# Substitutions in a nanobody against a leucine rich repeat variant

An arginine projects from a helix in the middle of this binding site, offering both a positive charge and a long stem to pack against. It belongs to the target, a leucine rich repeat variant from a Deltaproteobacteria bacterium. The binder is a 112-residue nanobody (VHH). Nothing here has been measured, and every structure and outcome is a prediction.

Target sequence: MQSKDNDVPKNLFQQIRDMTVAQKIEFSRRAGKEARSILLRDPSKVVQMAVIQSPKITESEILMVARNRQVEDDVLRYIVSRRDWIKNYSIKVALVNNPKTPMAVALRLIPSLAPKDLSNLVRSKAVPRALAAAAERRLKEMRR

Starting nanobody: EVQLVESGGGLVQAGGSLRLSCVASGITSSDFYMAWYRQPPGNERDWVATILGSYTFYADSVKGRFTVSRDNAKNTLYLQMNSLEPEDTATYYCWDIENIIWGQGTLVTVSS

Predicted starting complex, target first:
């Protein structure tokens, strides 16, 4: 039973799958947006962290990562460590709605959220009850 | 209440070294989730380095010259700065990622 996979050009996913961790890290520096998307889902945290440091990474990619519930939690911490990203309101909203965002971080972001996004948190089934309660308290403070 | 106090800044000649300290109060010793920033005169704060537990990250401009490290027993974050250049002149700040709190800063001046 001979497969013909070797005779067919590898797609980008297959090419990346065959790389070592060291090769993936080196590739992440020059990779295009599609390749970075694949590498951000790599099982190696070291690879994920290398990709998010790429000089080519865009704010829209950071937003997509902030929404992704499957990335390593230290990837989310790195995003938070970059003030230029956390200033972006959409990224703040993505982070507080991500259950992998550290609770202390999510709680600290609550005061900066608009009432509509706080209301969404109160009704959300995806976030911890403590965060929803903090959002509700903030809403009550704002309505006084 | 988390407080951060930077120290170790000063005047140094180009090619020299300095080690900055950031003492954190009110943080547990289990993990350090912190960053170093710097603000050159008349400019905005620039990211320098991030430490997430055992992971460290550096801006391209400082890679190979700067090293971040920690001493959990002292609740202290360090920034070892080697091969300093005049362009490294700035006020250096540590930043607590989880509490979103800055220190007051320590001035580093690198003369030619």
């Amino acid at each position: 039973m001979q497969s013909k996979d070797n005779d067919v050009p590898k797609n980008l996913f297959q090419q990346i799958r065959d790389m070592t961790v060291a090769q993936k890290i080196e590739f992440s520096r020059r990779a295009g947006k599609e390749a970075r998307s694949i590498l951000l889902r790599d099982p190696s945290k070291v690879v994920q962290m290398a990709v998010i440091q790429s000089p080519k990474i865009t704010e829209s990619e950071i937003l997509m990562v902030a929404r992704n519930r499957q990335v390593e939690d230290d990837v989310l911490r790195y995003i938070v460590s970059r003030r230029d990203w956390i200033k972006n309101y959409s990224i703040k909203v993505a982070l507080v709605n991500n259950p992998k965002t550290p609770m202390a971080v999510a709680l600290r972001l609550i005061p900066s959220l608009a009432p509509k996004d706080l209301s969404n948190l109160v009704r959300s089934k995806a976030v911890p009850r403590a965060l929803a309660a903090a959002a509700e308290r903030r809403l009550k403070e704002m309505r006084r | 209440e988390v407080q951060l106090v930077e120290s170790g800044g000063g005047l140094v000649q180009a090619g020299g070294s300095l080690r900055l300290s950031c003492v954190a109060s009110g943080i547990t010793s289990s993990d350090f989730y912190m960053a170093w920033y710097r603000q050159p005169p008349g400019n905005e704060r620039d990211w320098v380095a991030t430490i997430l537990g055992s992971y460290t990250f550096y801006a391209d401009s400082v890679k190979g010259r700067f090293t971040v490290s920690r001493d959990n027993a002292k609740n202290t974050l360090y920034l070892q700065m080697n091969s300093l250049e005049p362009e490294d002149t700035a006020t250096y700040y540590c930043w607590d990622i989880e509490n979103i709190i800055w220190g007051q800063g320590t001035l580093v001046t690198v003369s030619s």

Residues are numbered sequentially along each chain, without an antibody scheme. The arginine is target R77, and the mostly helical surface around it includes Y78, S81, R82 and R83, flanked by K45, M49 and Q53 from one stretch of chain and R108 from another. The nanobody meets it with all three CDR loops and several framework aromatics. Each design changes the parent sequence, meaning the best nanobody so far.

Design 1. S29F is computed to be strongly unfavorable and is dropped. S29, in CDR1, has no lasting contact with the target, yet with phenylalanine there the complex cannot be modelled with confidence. The contacts do not explain this, although a bulky ring might disturb the shape of the loop.

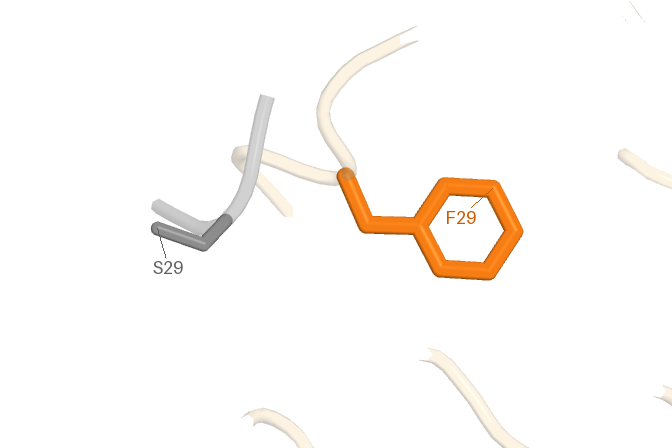
S29F is shown with the old side chain in gray and the new one in orange; target residues, blue in these close-ups, are too distant to be drawn here. Throughout, dashed lines are the polar contacts of just the one model drawn; the text follows the consensus of the predictions, so the two can differ.

Design 2. Y55L comes out far behind in the prediction, so tyrosine stays. In the parent sequence, Y55 of CDR2 rests against target K45, whereas the leucine variant has no reliable placement on the target. A flat ring may suit the lysine's long side chain better than a branched aliphatic group does.

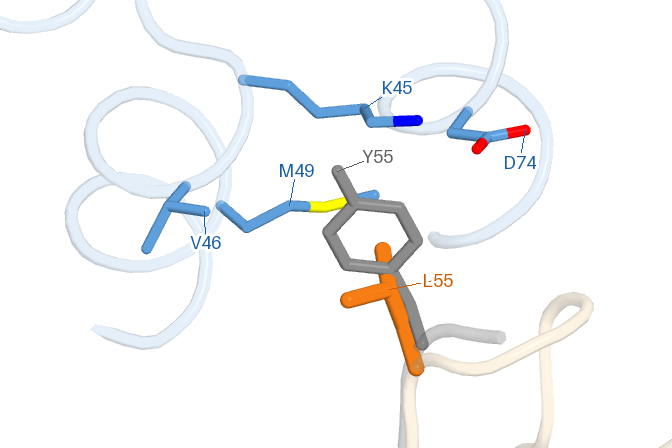
Y55L is shown with target K45, V46, M49 and D74.

Design 3. Y58K is superior by the score and enters the parent sequence. Y58, in CDR2, only grazes target Q53, and the lysine makes no persistent contact. No new interaction accounts for the gain, so the effect may be indirect.

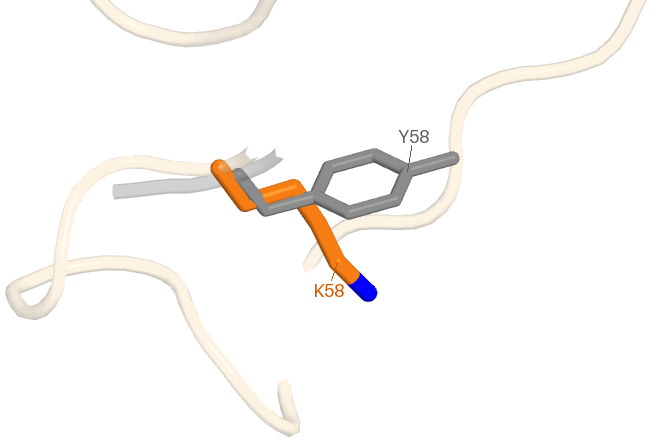
Y58K is shown with no target residue near enough to draw.

Design 4. With L52F the nanobody is much less likely to bind, by the model, and leucine is retained. L52 of CDR2 fits against target D74, R77 and Y78, but the variant yields no trustworthy complex. Both side chains are hydrophobic, which suggests that the larger, rigid ring is the wrong shape for the space beside this helix.

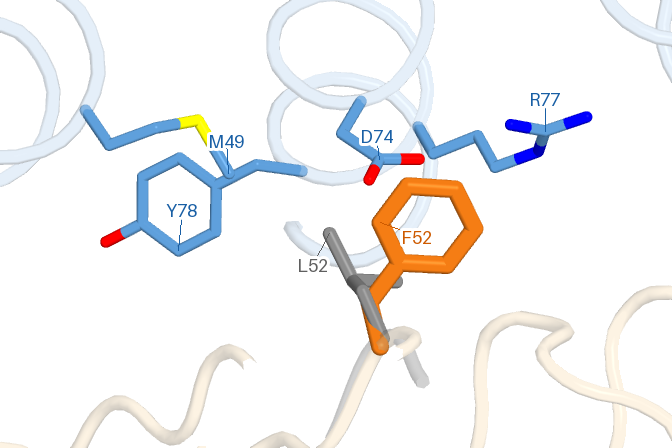
L52F is laid onto the earlier design's pose, beside target M49, D74, R77 and Y78.

Design 5. Y55W is markedly inferior by the score and is set aside. In the current parent sequence, Y55 lies against both K45 and M49 of the target. With tryptophan, the binding arrangement becomes uncertain. Being aromatic is apparently not enough here, and tyrosine's size or its hydroxyl may matter.

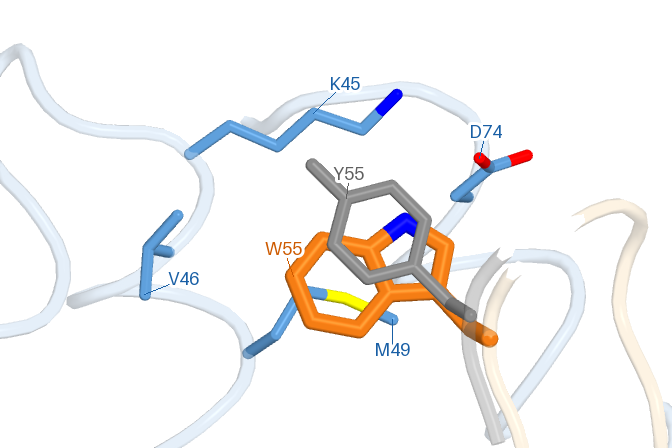
Y55W appears alongside target K45, V46, M49 and D74.

Design 6. K58H comes out behind in the prediction, leaving lysine in place. Neither side chain holds a steady contact with the target. Lysine is thus preferred to both tyrosine and histidine at this CDR2 position, for reasons the interface does not reveal.

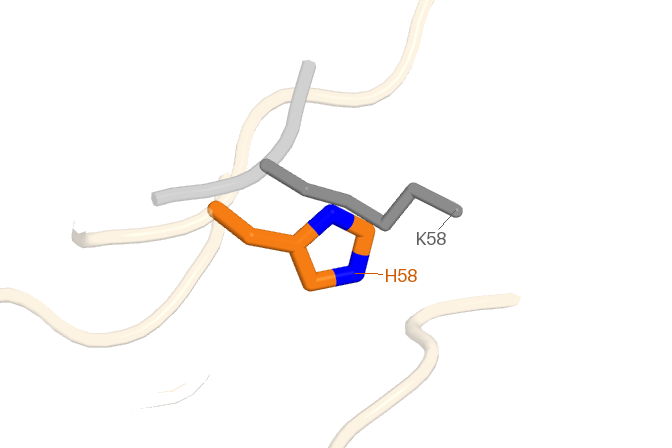
K58H is shown with no target residue within drawing range.

Design 7. F57R is computed to be highly unfavorable and is not kept. F57 of CDR2 covers a patch formed by target M49, Q53 and Y78, and no dependable pose emerges with arginine. The substitution probably sacrifices close ring packing while bringing positive charge toward an already basic surface.

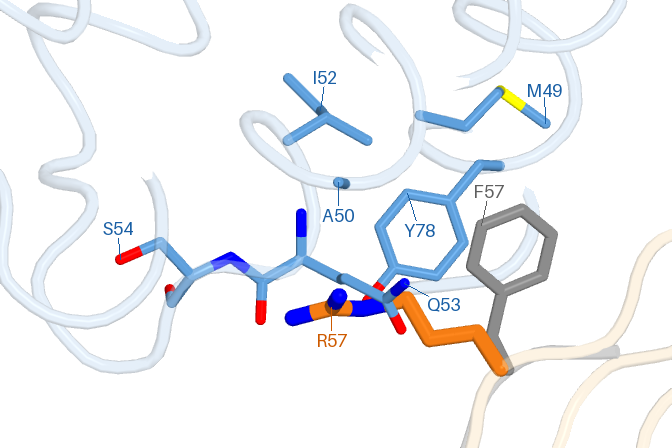
F57R is overlaid on the earlier design's pose, among target residues including M49, I52, Q53 and Y78.

Design 8. I97T leaves the nanobody far less likely to bind, by the model, so the parent sequence is unchanged. I97 of CDR3 sits against target V80 and S81, while the threonine variant cannot be placed with confidence. Threonine keeps the branching but is smaller and more polar, so the loss of hydrophobic surface is a plausible cause.

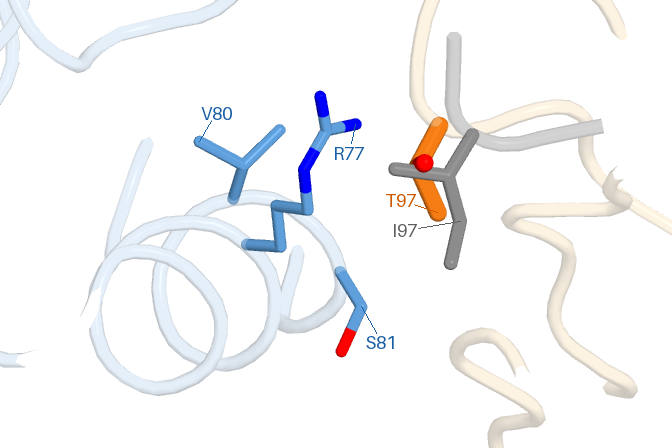
I97T is drawn with target R77, V80 and S81.

Design 9. Y33W is far inferior by the score and is discarded. Y33 of CDR1 leans on target R77, and the tryptophan variant settles into no convincing complex. Tryptophan often stacks well on arginine, but its double ring may be too large for this spot.

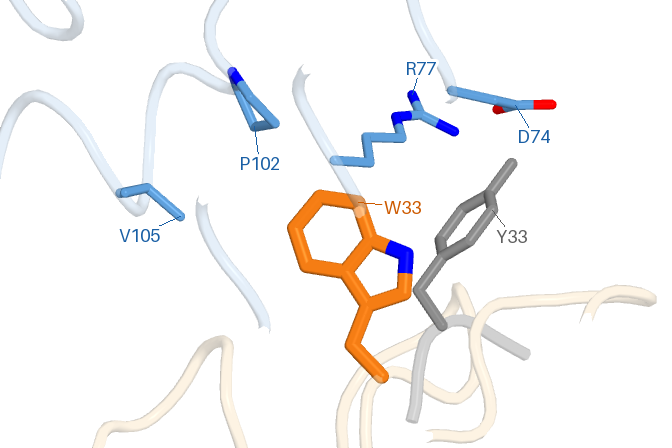
Y33W is shown near target D74, R77, P102 and V105.

Design 10. N99R comes out ahead in the prediction and is carried forward with Y58K. N99 of CDR3 hydrogen bonds to target R108 in the starting complex but has no steady contact in the current parent sequence. R99 makes a backbone hydrogen bond to R108. Since the two arginines carry like charges, the benefit may come from how the loop sits.

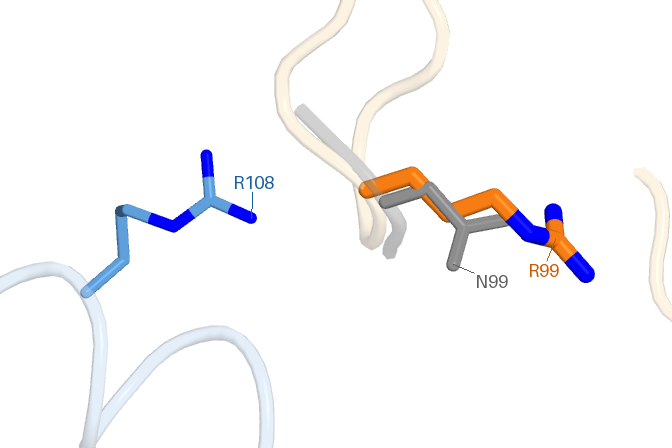
N99R is shown next to target R108.

Design 11. E98L is computed to be very unfavorable, and glutamate remains. E98 of CDR3 forms a salt bridge with target R77 and touches P102. With leucine, the model finds no secure binding position. Leucine cannot pair with the arginine's charge, which likely accounts for much of the loss.

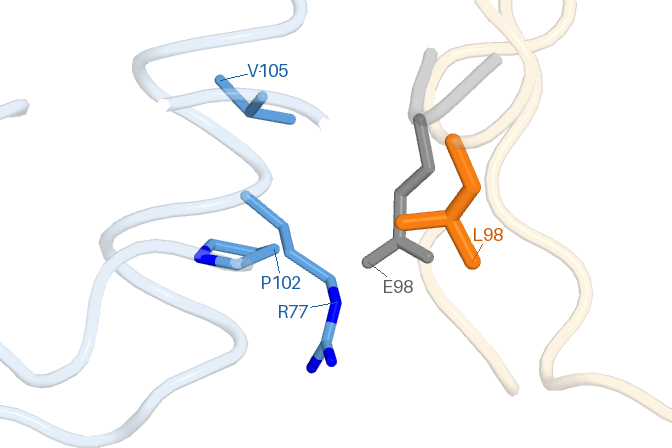
E98L is laid onto the earlier design's pose, with target R77, P102 and V105.

Design 12. I100D makes the nanobody more likely to bind, by the model, and the parent sequence becomes Y58K/N99R/I100D. I100 of CDR3 lies against target R108. Aspartate preserves that contact and adds a salt bridge, while binder I97 and E98 gain backbone hydrogen bonds to the same arginine. The charge pair seems to help organize CDR3 around R108.

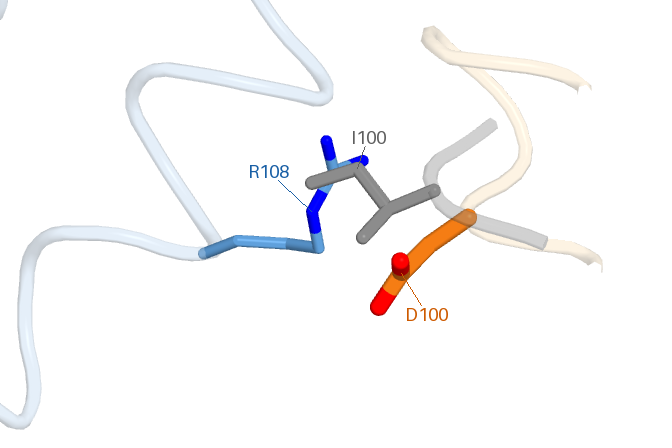
I100D is shown beside target R108.

Design 13. E98L, now made with D100 present, is inferior by the score and is not adopted. Glutamate's salt bridge to target R77, contact with P102 and backbone hydrogen bond to R108 give way to leucine packing against target A104 and V105. The pose shifts: binder Y33 leaves R77 for A104 and V105, and binder Y55 reaches R77. Binder Y37 and L52 also lose their packing against target R83 and D74, respectively. The new hydrophobic contacts appear not to make up for a charge pair that helps hold the nanobody in register.

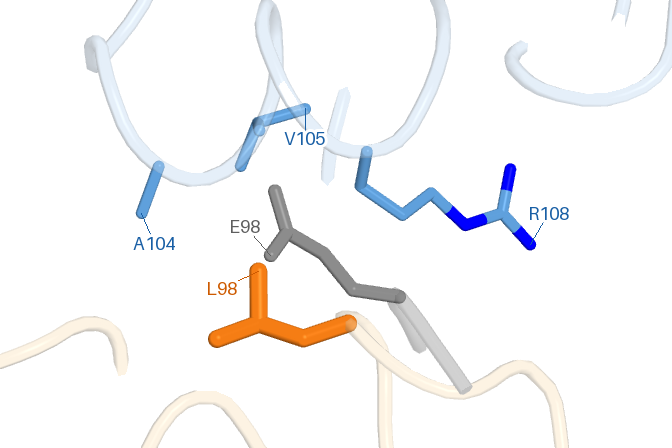
E98L is shown with the old binder laid onto the new pose, near target A104, V105 and R108.

Design 14. Y33D comes out about level in the prediction, and the parent sequence keeps tyrosine. Y33 packs against target R77 and hydrogen bonds to its backbone. Aspartate instead forms a salt bridge with R77, while binder L52 loses contact with target D74. This looks like an even trade between two ways of engaging an arginine.

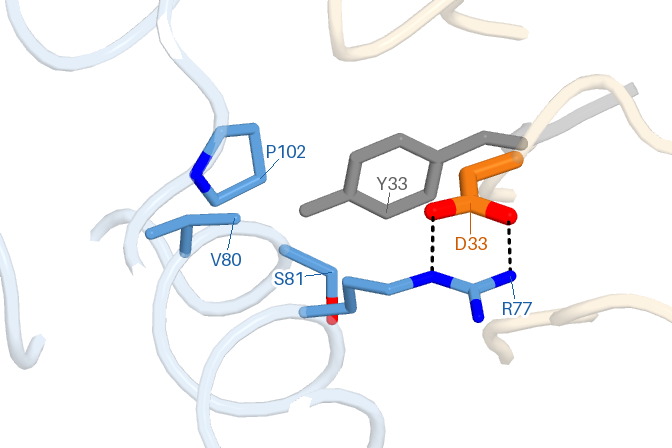
Y33D is drawn with target R77, V80, S81 and P102.

Design 15. Y55S is computed to be unfavorable and is left out. Serine makes no lasting contact where tyrosine covers target K45 and M49, and binder E98 loses its backbone hydrogen bond to target R108. Serine is probably too short to reach this patch. Together with the leucine and tryptophan results, this points to a fairly specific fit for tyrosine.

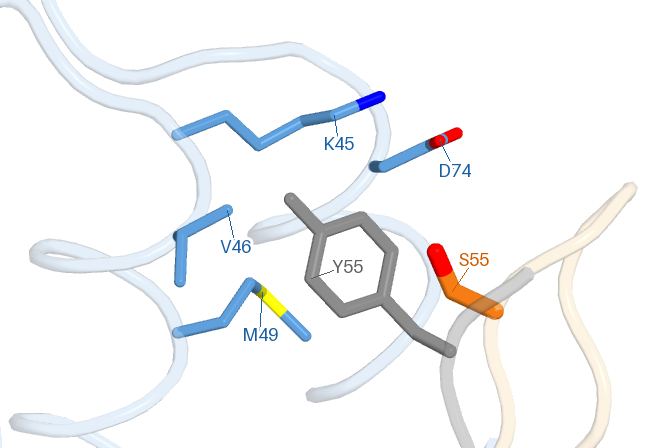
Y55S is shown with target K45, V46, M49 and D74.

The best design overall is Y58K/N99R/I100D. It comes out far ahead of the starting nanobody in the prediction, and its interface is modelled with confidence.

Final nanobody: EVQLVESGGGLVQAGGSLRLSCVASGITSSDFYMAWYRQPPGNERDWVATILGSYTFKADSVKGRFTVSRDNAKNTLYLQMNSLEPEDTATYYCWDIERDIWGQGTLVTVSS

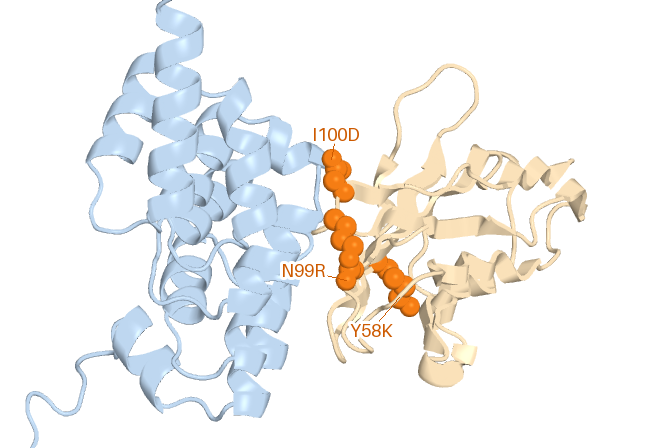
The whole final complex is shown with the target in pale blue, the binder in pale orange and the Y58K/N99R/I100D side chains as orange spheres.

Against this target, the predictions favor acidic side chains placed opposite two arginines, with binder E98 facing target R77 and binder D100 facing target R108, supported by CDR3 backbone hydrogen bonds. Binder position 33 can meet R77 with either tyrosine or aspartate. Lysine at 58 and arginine at 99 are also favored, although neither has a steady target contact in the final complex.

Around those charge pairs, the predictions favor closely fitted packing: binder L52 against target D74 and R77, Y55 against K45 and M49, F57 against M49, Q53 and Y78, and I97 against S81. Binder Y37, W47, T50, W95 and W102 complete the modelled interface around target Y78 and S81 to R83, but no substitution tests them. The changes to avoid are extra bulk at binder positions 29, 33 and 52, replacing the tyrosine at 55, a positive charge at 57, a smaller polar residue at 97, and a hydrophobic residue in place of the glutamate at 98.